# Nanobody design against a bacterial stress responsive A/B barrel domain

The target was a stress responsive A/B barrel domain from bacteria.

Target sequence: MIKHVVAFRMDKKLSADEKTDAMNKMKSLLEALPPKIDELEAAEVGINFNPTDAAFDVVLTTTHLSKEALGTYAGHPEHLEVLAYIRSVISERIVVDYEVS

Starting nanobody, numbered sequentially along the chain: QVQLQESGGGLVQAGGSLRLSCAVSGITEPPEAVYWYRQAPGKQRELVAIIYSDGKTYYADSAKGRFTISRDNTKNTVYLQMDNLKPEDTAVYYCNAEIRGKLYWGQGTQVTVSS

Predicted complex (target, then binder):
Amino acid sequence: MIKHVVAFRMDKKLSADEKTDAMNKMKSLLEALPPKIDELEAAEVGINFNPTDAAFDVVLTTTHLSKEALGTYAGHPEHLEVLAYIRSVISERIVVDYEVS
Amino acid sequence: QVQLQESGGGLVQAGGSLRLSCAVSGITEPPEAVYWYRQAPGKQRELVAIIYSDGKTYYADSAKGRFTISRDNTKNTVYLQMDNLKPEDTAVYYCNAEIRGKLYWGQGTQVTVSS
Repeated sequence: MIKHVVAFRMDKKLSADEKTDAMNKMKSLLEALPPKIDELEAAEVGINFNPTDAAFDVVLTTTHLSKEALGTYAGHPEHLEVLAYIRSVISERIVVDYEVS
Repeated sequence: QVQLQESGGGLVQAGGSLRLSCAVSGITEPPEAVYWYRQAPGKQRELVAIIYSDGKTYYADSAKGRFTISRDNTKNTVYLQMDNLKPEDTAVYYCNAEIRGKLYWGQGTQVTVSS
């Protein structure tokens, strides 16, 4: 079983209200993906409450049955449509992929 | 500093063709992916096409069969060939590169398709 963890930093051009709206929309769109994508077992989005210099703003954790399933999810049209929105409101992302036995 | 410079936009009649270029400079390694987006007035930015570092491509339904994304690694330039253009393709076209997780945007190039 694979965990795919992505942290996002929001674009600094966003106002505080725009940032809040964007993070909520990201959460809604991402967490709606599992019923649309067979290779995506679960998706959980957390919004950071503790803003420090090292902090990112949003974290996504997805679950996949295999490395192959993760690859299929990454290129899936439903995921790419959501990613198109996300990339319009973020400045940076970092990724960790790990196995869970 | 990483910079993206778009070119090749302009006014074209319906049925015509344009080739957009996105030159990426200030890099020590090729981008992991380069994206073309477009934004029509009053609409959200939408994905058009992607080219990955391994050469794989993706096309949105609106672009499939008419647009071709390609790259020249010797020039760090990505192209969007747009054929059989329609008035609905009128938009500002943006390139976006992801380099070590950071997103970089070009300034955009206007494409206007007249009927």

All structures and outcomes here were computed, and none was measured in an assay.

Variant 1. Predicted affinity after Y52V stood about level with that of the starting design. The binder's Tyr52, in CDR2, had only grazed Leu80 on a target helix, and the shorter valine made no steady contact. There was probably little to lose, and tyrosine was kept.

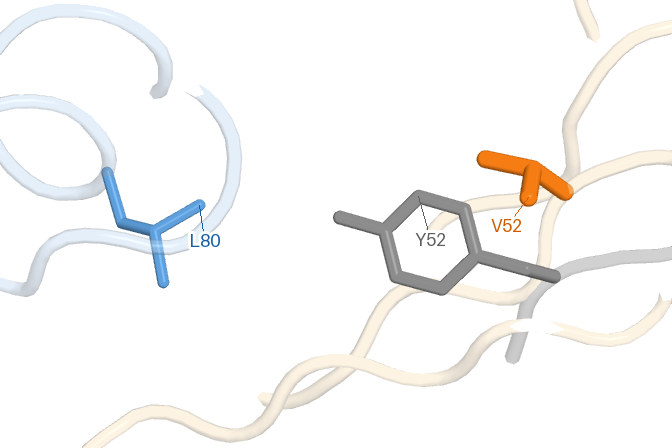
Y52V near target Leu80, with the old side chain in gray, the new one in orange and target residues in blue. In every panel, a dashed line is a polar contact in that particular model; only those that persist from model to model count as bonds in the text.

Variant 2. The binder carrying Y35R and I50T was predicted to underperform the best design so far. In CDR1, Arg35 lay against the target's Arg87 as tyrosine had, but brought two positive charges together. In CDR2, the small, polar Thr50 lost isoleucine's packing on target Leu80. The binder's Tyr37, Tyr58 and Asn96 also lost contacts along that helix. Charge repulsion and poorer packing may both have contributed.

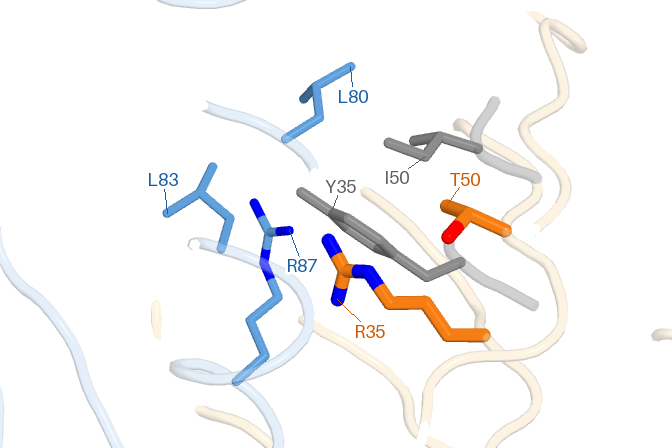
Y35R and I50T with target Leu80, Leu83 and Arg87.

Variant 3. Under Y58G and L103W, predicted affinity fell sharply, and the complex could not be modelled with confidence. Tyr58 in CDR2 had rested on target Leu80. Leu103 in CDR3 had packed against target Arg87, Ile90 and Ser91, with a backbone hydrogen bond to Ser91. Glycine removed one side chain and tryptophan may have crowded the other site, but their effects could not be separated.

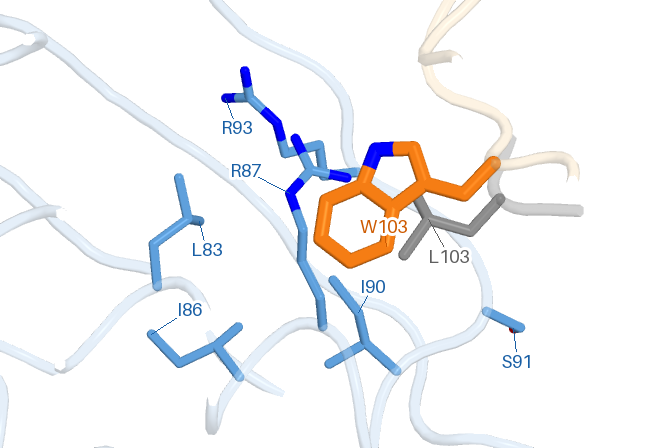
L103W with surrounding target residues, including Arg87, Ile90 and Ser91.

Variant 4. Modelled affinity after Y35E and G101R stood far below that of the best design so far. Glu35 kept its packing on target Arg87 and added a salt bridge to it. Arg101 in CDR3 retained glycine's backbone hydrogen bond with target Arg93, packed on target Glu92 and Ile94, and formed a salt bridge with Glu92. These apparently favorable contacts did not explain the drop.

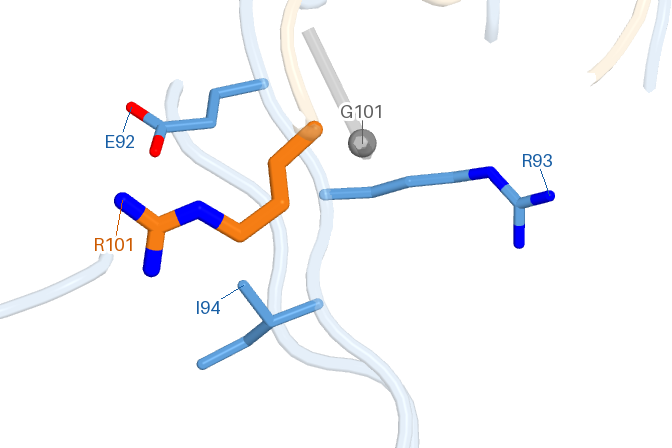
G101R with target Glu92, Arg93 and Ile94.

Variant 5. With N96Y and L103Q, both in CDR3, the binder was expected to bind far more weakly than the best design so far. Tyr96 hydrogen-bonded to target Arg87, as asparagine had, and also packed on it. Gln103 touched target Ile90 and hydrogen-bonded to its backbone, but gave up leucine's contacts with Arg87 and Ser91, including the backbone pairing. The binder's Glu98 lost its salt bridge to Arg87 as well. These losses may have outweighed new contacts from binder Leu47 and Lys102.

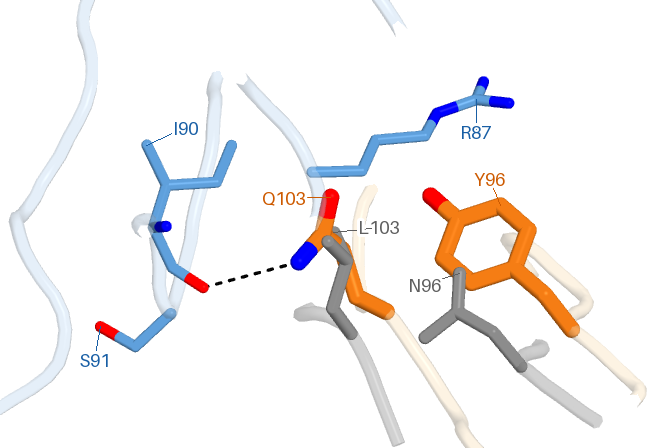
N96Y and L103Q with target Arg87, Ile90 and Ser91.

Variant 6. Under L103S alone, computed affinity moved downward. Serine kept the backbone bond and packing with target Ser91 and gained a hydrogen bond to target Arg87, but no longer packed on Arg87 or Ile90. This suggested that nonpolar bulk, filling the space where the target's helix led into its strand, was worth more here than an extra polar contact.

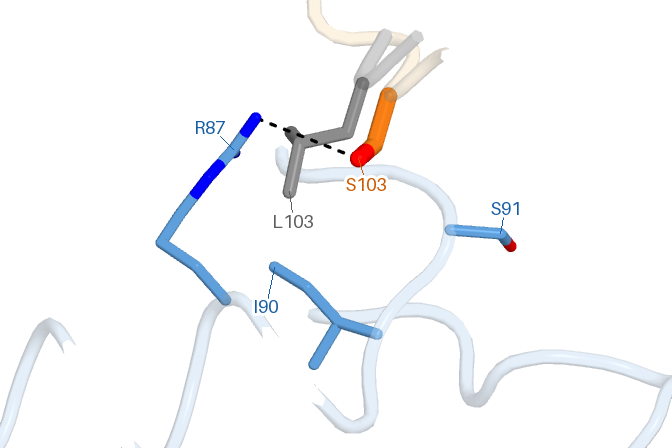
L103S with target Arg87, Ile90 and Ser91.

Variant 7. Predicted affinity after I50T and L103V stood below that of the best design so far. Thr50 again failed to hold target Leu80, and the binder's Tyr58 lost contact with it too. Val103 retained the contacts with target Ile90 and Ser91 but fell short of Arg87, on which binder Glu98 now packed. Both edits shortened hydrophobic side chains, so either could have been costly.

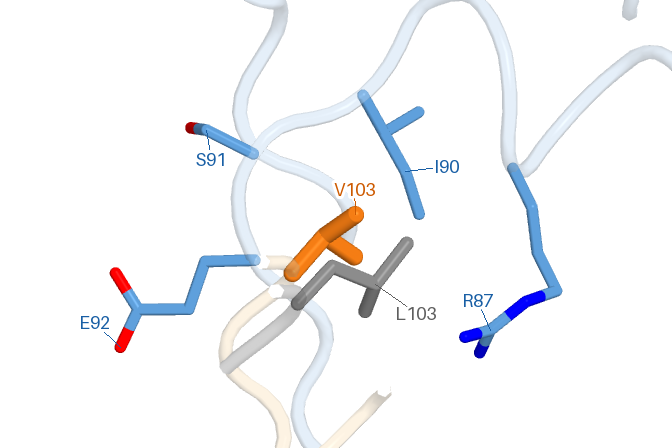
L103V with target Arg87, Ile90, Ser91 and Glu92.

Variant 8. Carrying N96Y and K102Y, the binder was predicted to fall far short of the best design so far, and no reliable binding arrangement emerged. Asn96 had hydrogen-bonded to target Arg87, while Lys102 in CDR3 had lain against the target's acidic Glu92. Both variants containing Tyr96 fared very poorly, hinting that a large ring did not suit that position, although neither tested it alone.

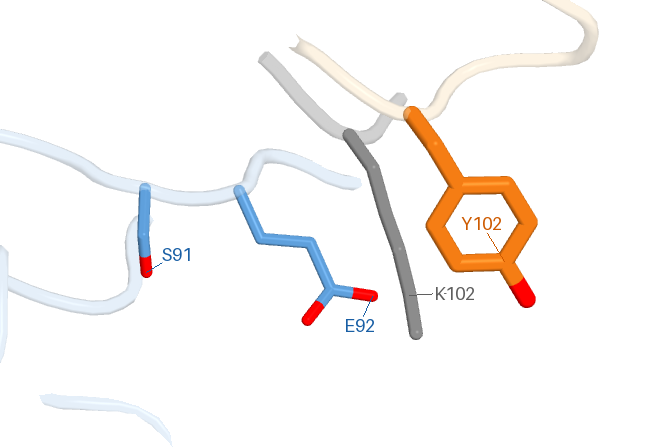
K102Y, laid onto the earlier design's pose, with target Ser91 and Glu92.

Variant 9. Under Y58W and K102S, modelled affinity dropped steeply, again leaving the binder's placement uncertain. Tryptophan enlarged the ring that had packed on target Leu80, and serine removed the long, positive side chain beside target Glu92. Losing lysine was a plausible cost here and in variant 8, but there were no dependable new contacts to confirm it. The starting design remained the best so far.

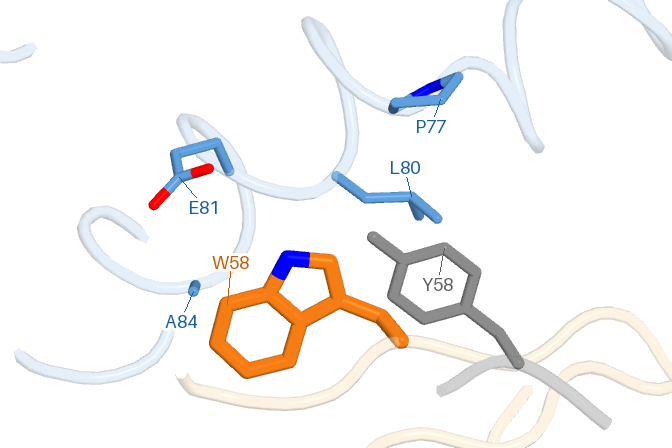
Y58W with target Pro77, Leu80, Glu81 and Ala84.

Variant 10. Predicted affinity after A33S stood above that of the best design so far. Ala33 in CDR1 had made no steady contact, whereas serine's hydroxyl hydrogen-bonded to target Arg87. The binder's Asn96 gained a hydrogen bond to Arg87 involving the backbone, although Glu98 stopped packing on target Arg93. The gain probably came from giving Arg87 another polar partner with little added bulk. Ser33 was carried forward.

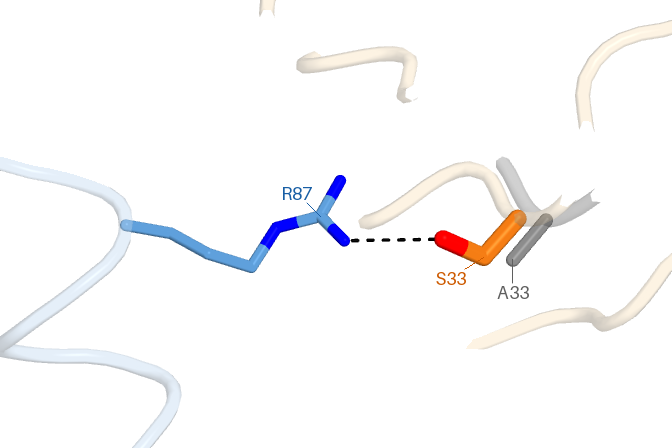
A33S with target Arg87.

Variant 11. The binder with E98A and G101R was expected to bind less well than the best design so far, which now contained Ser33. Glu98 in CDR3 had formed salt bridges with both Arg87 and Arg93 of the target; alanine made neither and only brushed Arg87. Arg101 kept the backbone bond to Arg93 and packed on target Glu92 and Ile94. Losing the acid was a likely cost, though Arg101 had also appeared in the unfavorable variant 4.

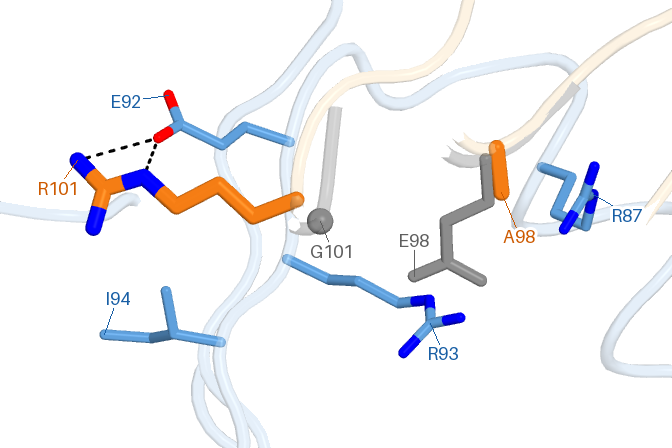
E98A and G101R with target Arg87, Glu92, Arg93 and Ile94.

Variant 12. Under P30I and E98Q, computed affinity declined. Position 30 in CDR1 had no steady target contact as either residue. Gln98 still reached target Arg87 and Arg93 and packed on the latter, but neutral hydrogen bonds replaced the salt bridges. With variant 11, this suggested that the charge itself mattered, although removing proline could also have altered CDR1.

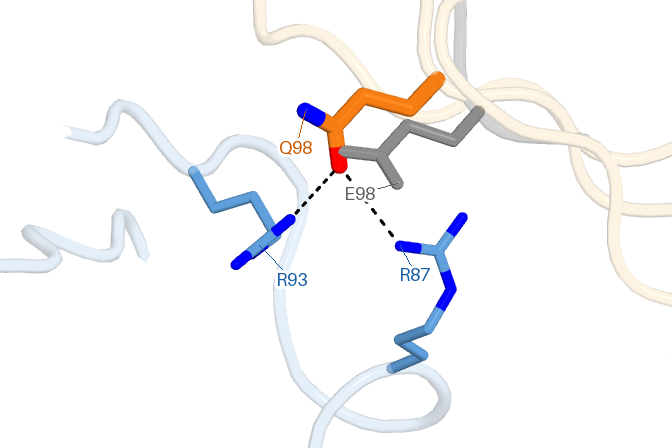
E98Q with target Arg87 and Arg93.

Variant 13. Modelled affinity after Y58D and L103I stood roughly level with that of the best design so far. Asp58 still touched target Leu80 but lost tyrosine's contact with Pro77, while Ile103 reproduced all of leucine's contacts. Elsewhere in the binder, Ser33, Asn96 and Glu98 gained contacts with the two target arginines, and Ile50 left Leu80. The changes may have been minor or may have cancelled out. Neither edit was kept.

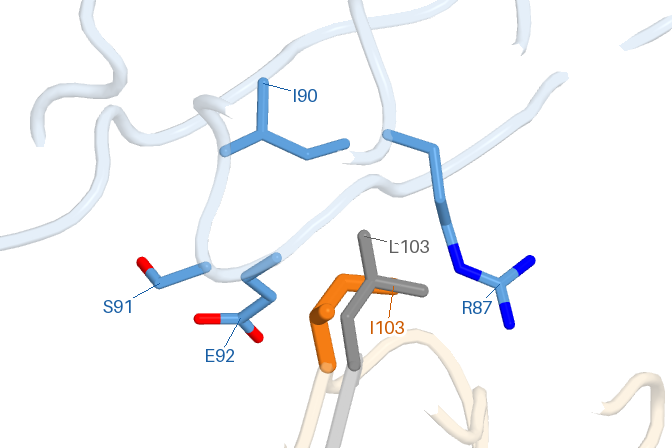
L103I with target Arg87, Ile90, Ser91 and Glu92.

Variant 14. With L103F alone, the binder was predicted to about match the best design so far. Phenylalanine kept leucine's packing and its backbone bond with target Ser91, and extended to target Glu92 and Arg93. The site evidently had room for this ring, but touching more residues brought no clear benefit, so leucine stayed.

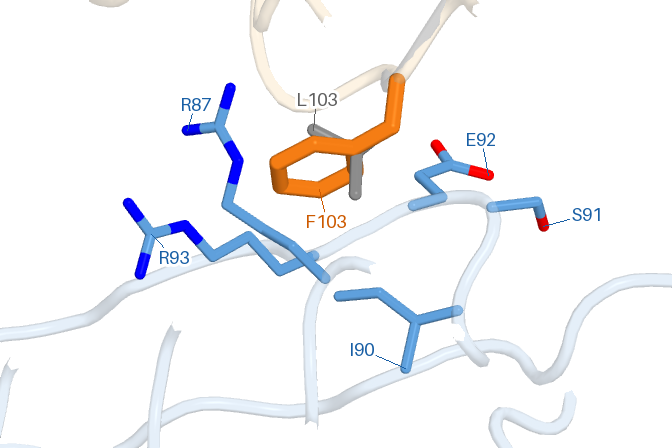
L103F with target Arg87, Ile90, Ser91, Glu92 and Arg93.

Variant 15. Under S33Y and I50Y, predicted affinity went down. Tyr33 gave up serine's hydrogen bond to target Arg87 and made only glancing contact with Arg93. Tyr50 packed on target Leu80, as isoleucine had. The binder's Asn96 lost its backbone-mediated bond to Arg87 and Trp105 left target Ser88, while Glu98 regained packing on Arg93. Undoing the gain from Ser33 was a likely cause, though Tyr50 could have contributed.

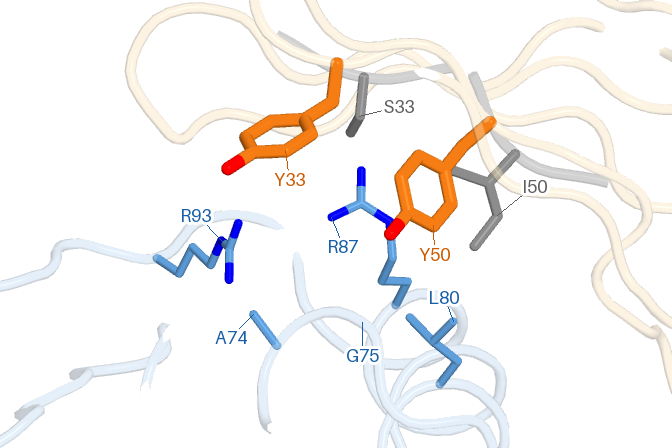
S33Y and I50Y with nearby target residues, including Leu80, Arg87 and Arg93.

Variant 16. Computed affinity after Y35L and L103I stood above that of the best design so far. Leu35 packed on target Arg87 as tyrosine had, and Ile103 preserved leucine's contacts. Binder Glu98 gained packing on target Arg93, while Ile50 lost Leu80 and Asn96 lost its backbone-mediated bond to Arg87. The contacts offered no clear explanation. A compact, uncharged side chain at position 35 may have fitted better against the arginine, but neither edit was tested alone. Both were carried forward.

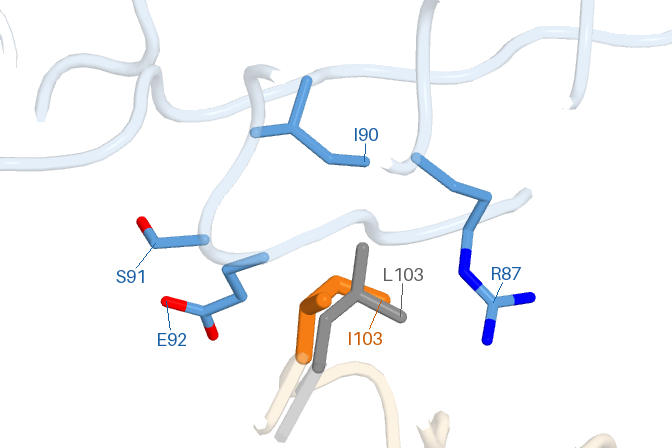
L103I with target Arg87, Ile90, Ser91 and Glu92.

Variant 17. The binder carrying E29S and Y52F was predicted to outperform the best design so far. Position 29 in CDR1 made no steady contact before or after. Phe52 packed on target Leu80 and Leu83, which tyrosine had scarcely reached, and binder Tyr58 gained packing on target Pro77 and Glu81 plus a hydrogen bond to Glu81. Removing the hydroxyl plausibly let the ring settle against the two leucines, though an indirect effect of E29S could not be excluded. Both edits were kept.

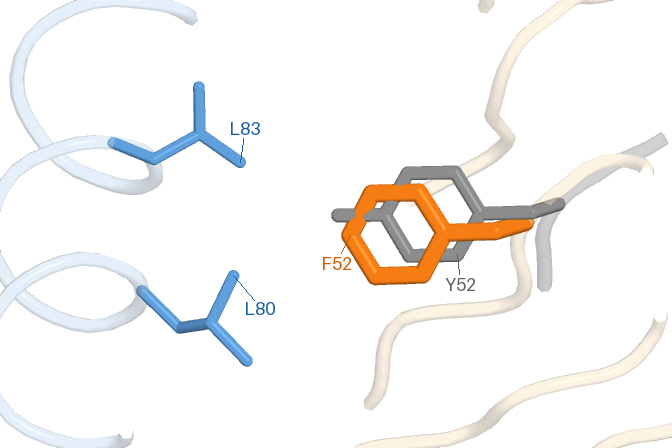
Y52F with target Leu80 and Leu83.

Variant 17 was the best design overall, combining E29S, A33S, Y35L, Y52F and L103I. Its interface was modelled with confidence, and its predicted binding was far better than that of the starting design.

Final sequence: QVQLQESGGGLVQAGGSLRLSCAVSGITSPPESVLWYRQAPGKQRELVAIIFSDGKTYYADSAKGRFTISRDNTKNTVYLQMDNLKPEDTAVYYCNAEIRGKIYWGQGTQVTVSS

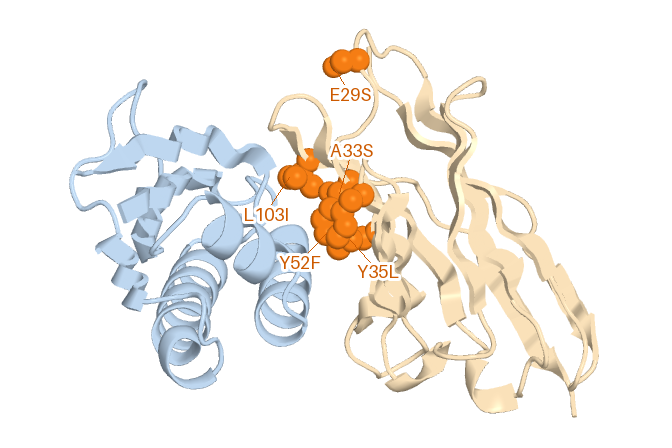
The whole final complex, with the target in pale blue, the binder in pale orange and the side chains that differ from the start as orange spheres.

The predictions favored a binder built around the target's Arg87. On the binder, this meant a small hydrogen-bonding residue at 33, an uncharged packing residue such as leucine at 35, asparagine retained at 96, and glutamate at 98 to bridge Arg87 and Arg93. Along the target's strand, binder positions 101 and 103 made backbone bonds with Arg93 and Ser91, and Lys102 paired with Glu92. Position 103 suited a hydrophobic side chain large enough to reach both Arg87 and Ile90, such as leucine, isoleucine or phenylalanine. On the target's helix, the favored design placed binder Ile50, Phe52 and Tyr58 around Leu80, with framework Tyr37 and Leu47 on Ala84 and Trp105 on Ser88.

The predictions disfavored serine at binder position 103. From paired edits, and so with less certainty, they also argued against either charge at 35, threonine at 50, tyrosine at 33 or 96, arginine at 101, glycine or tryptophan at 58, valine, glutamine or tryptophan at 103, and loss of the charges at 98 and 102. Extra contacts alone did not reliably improve predicted binding.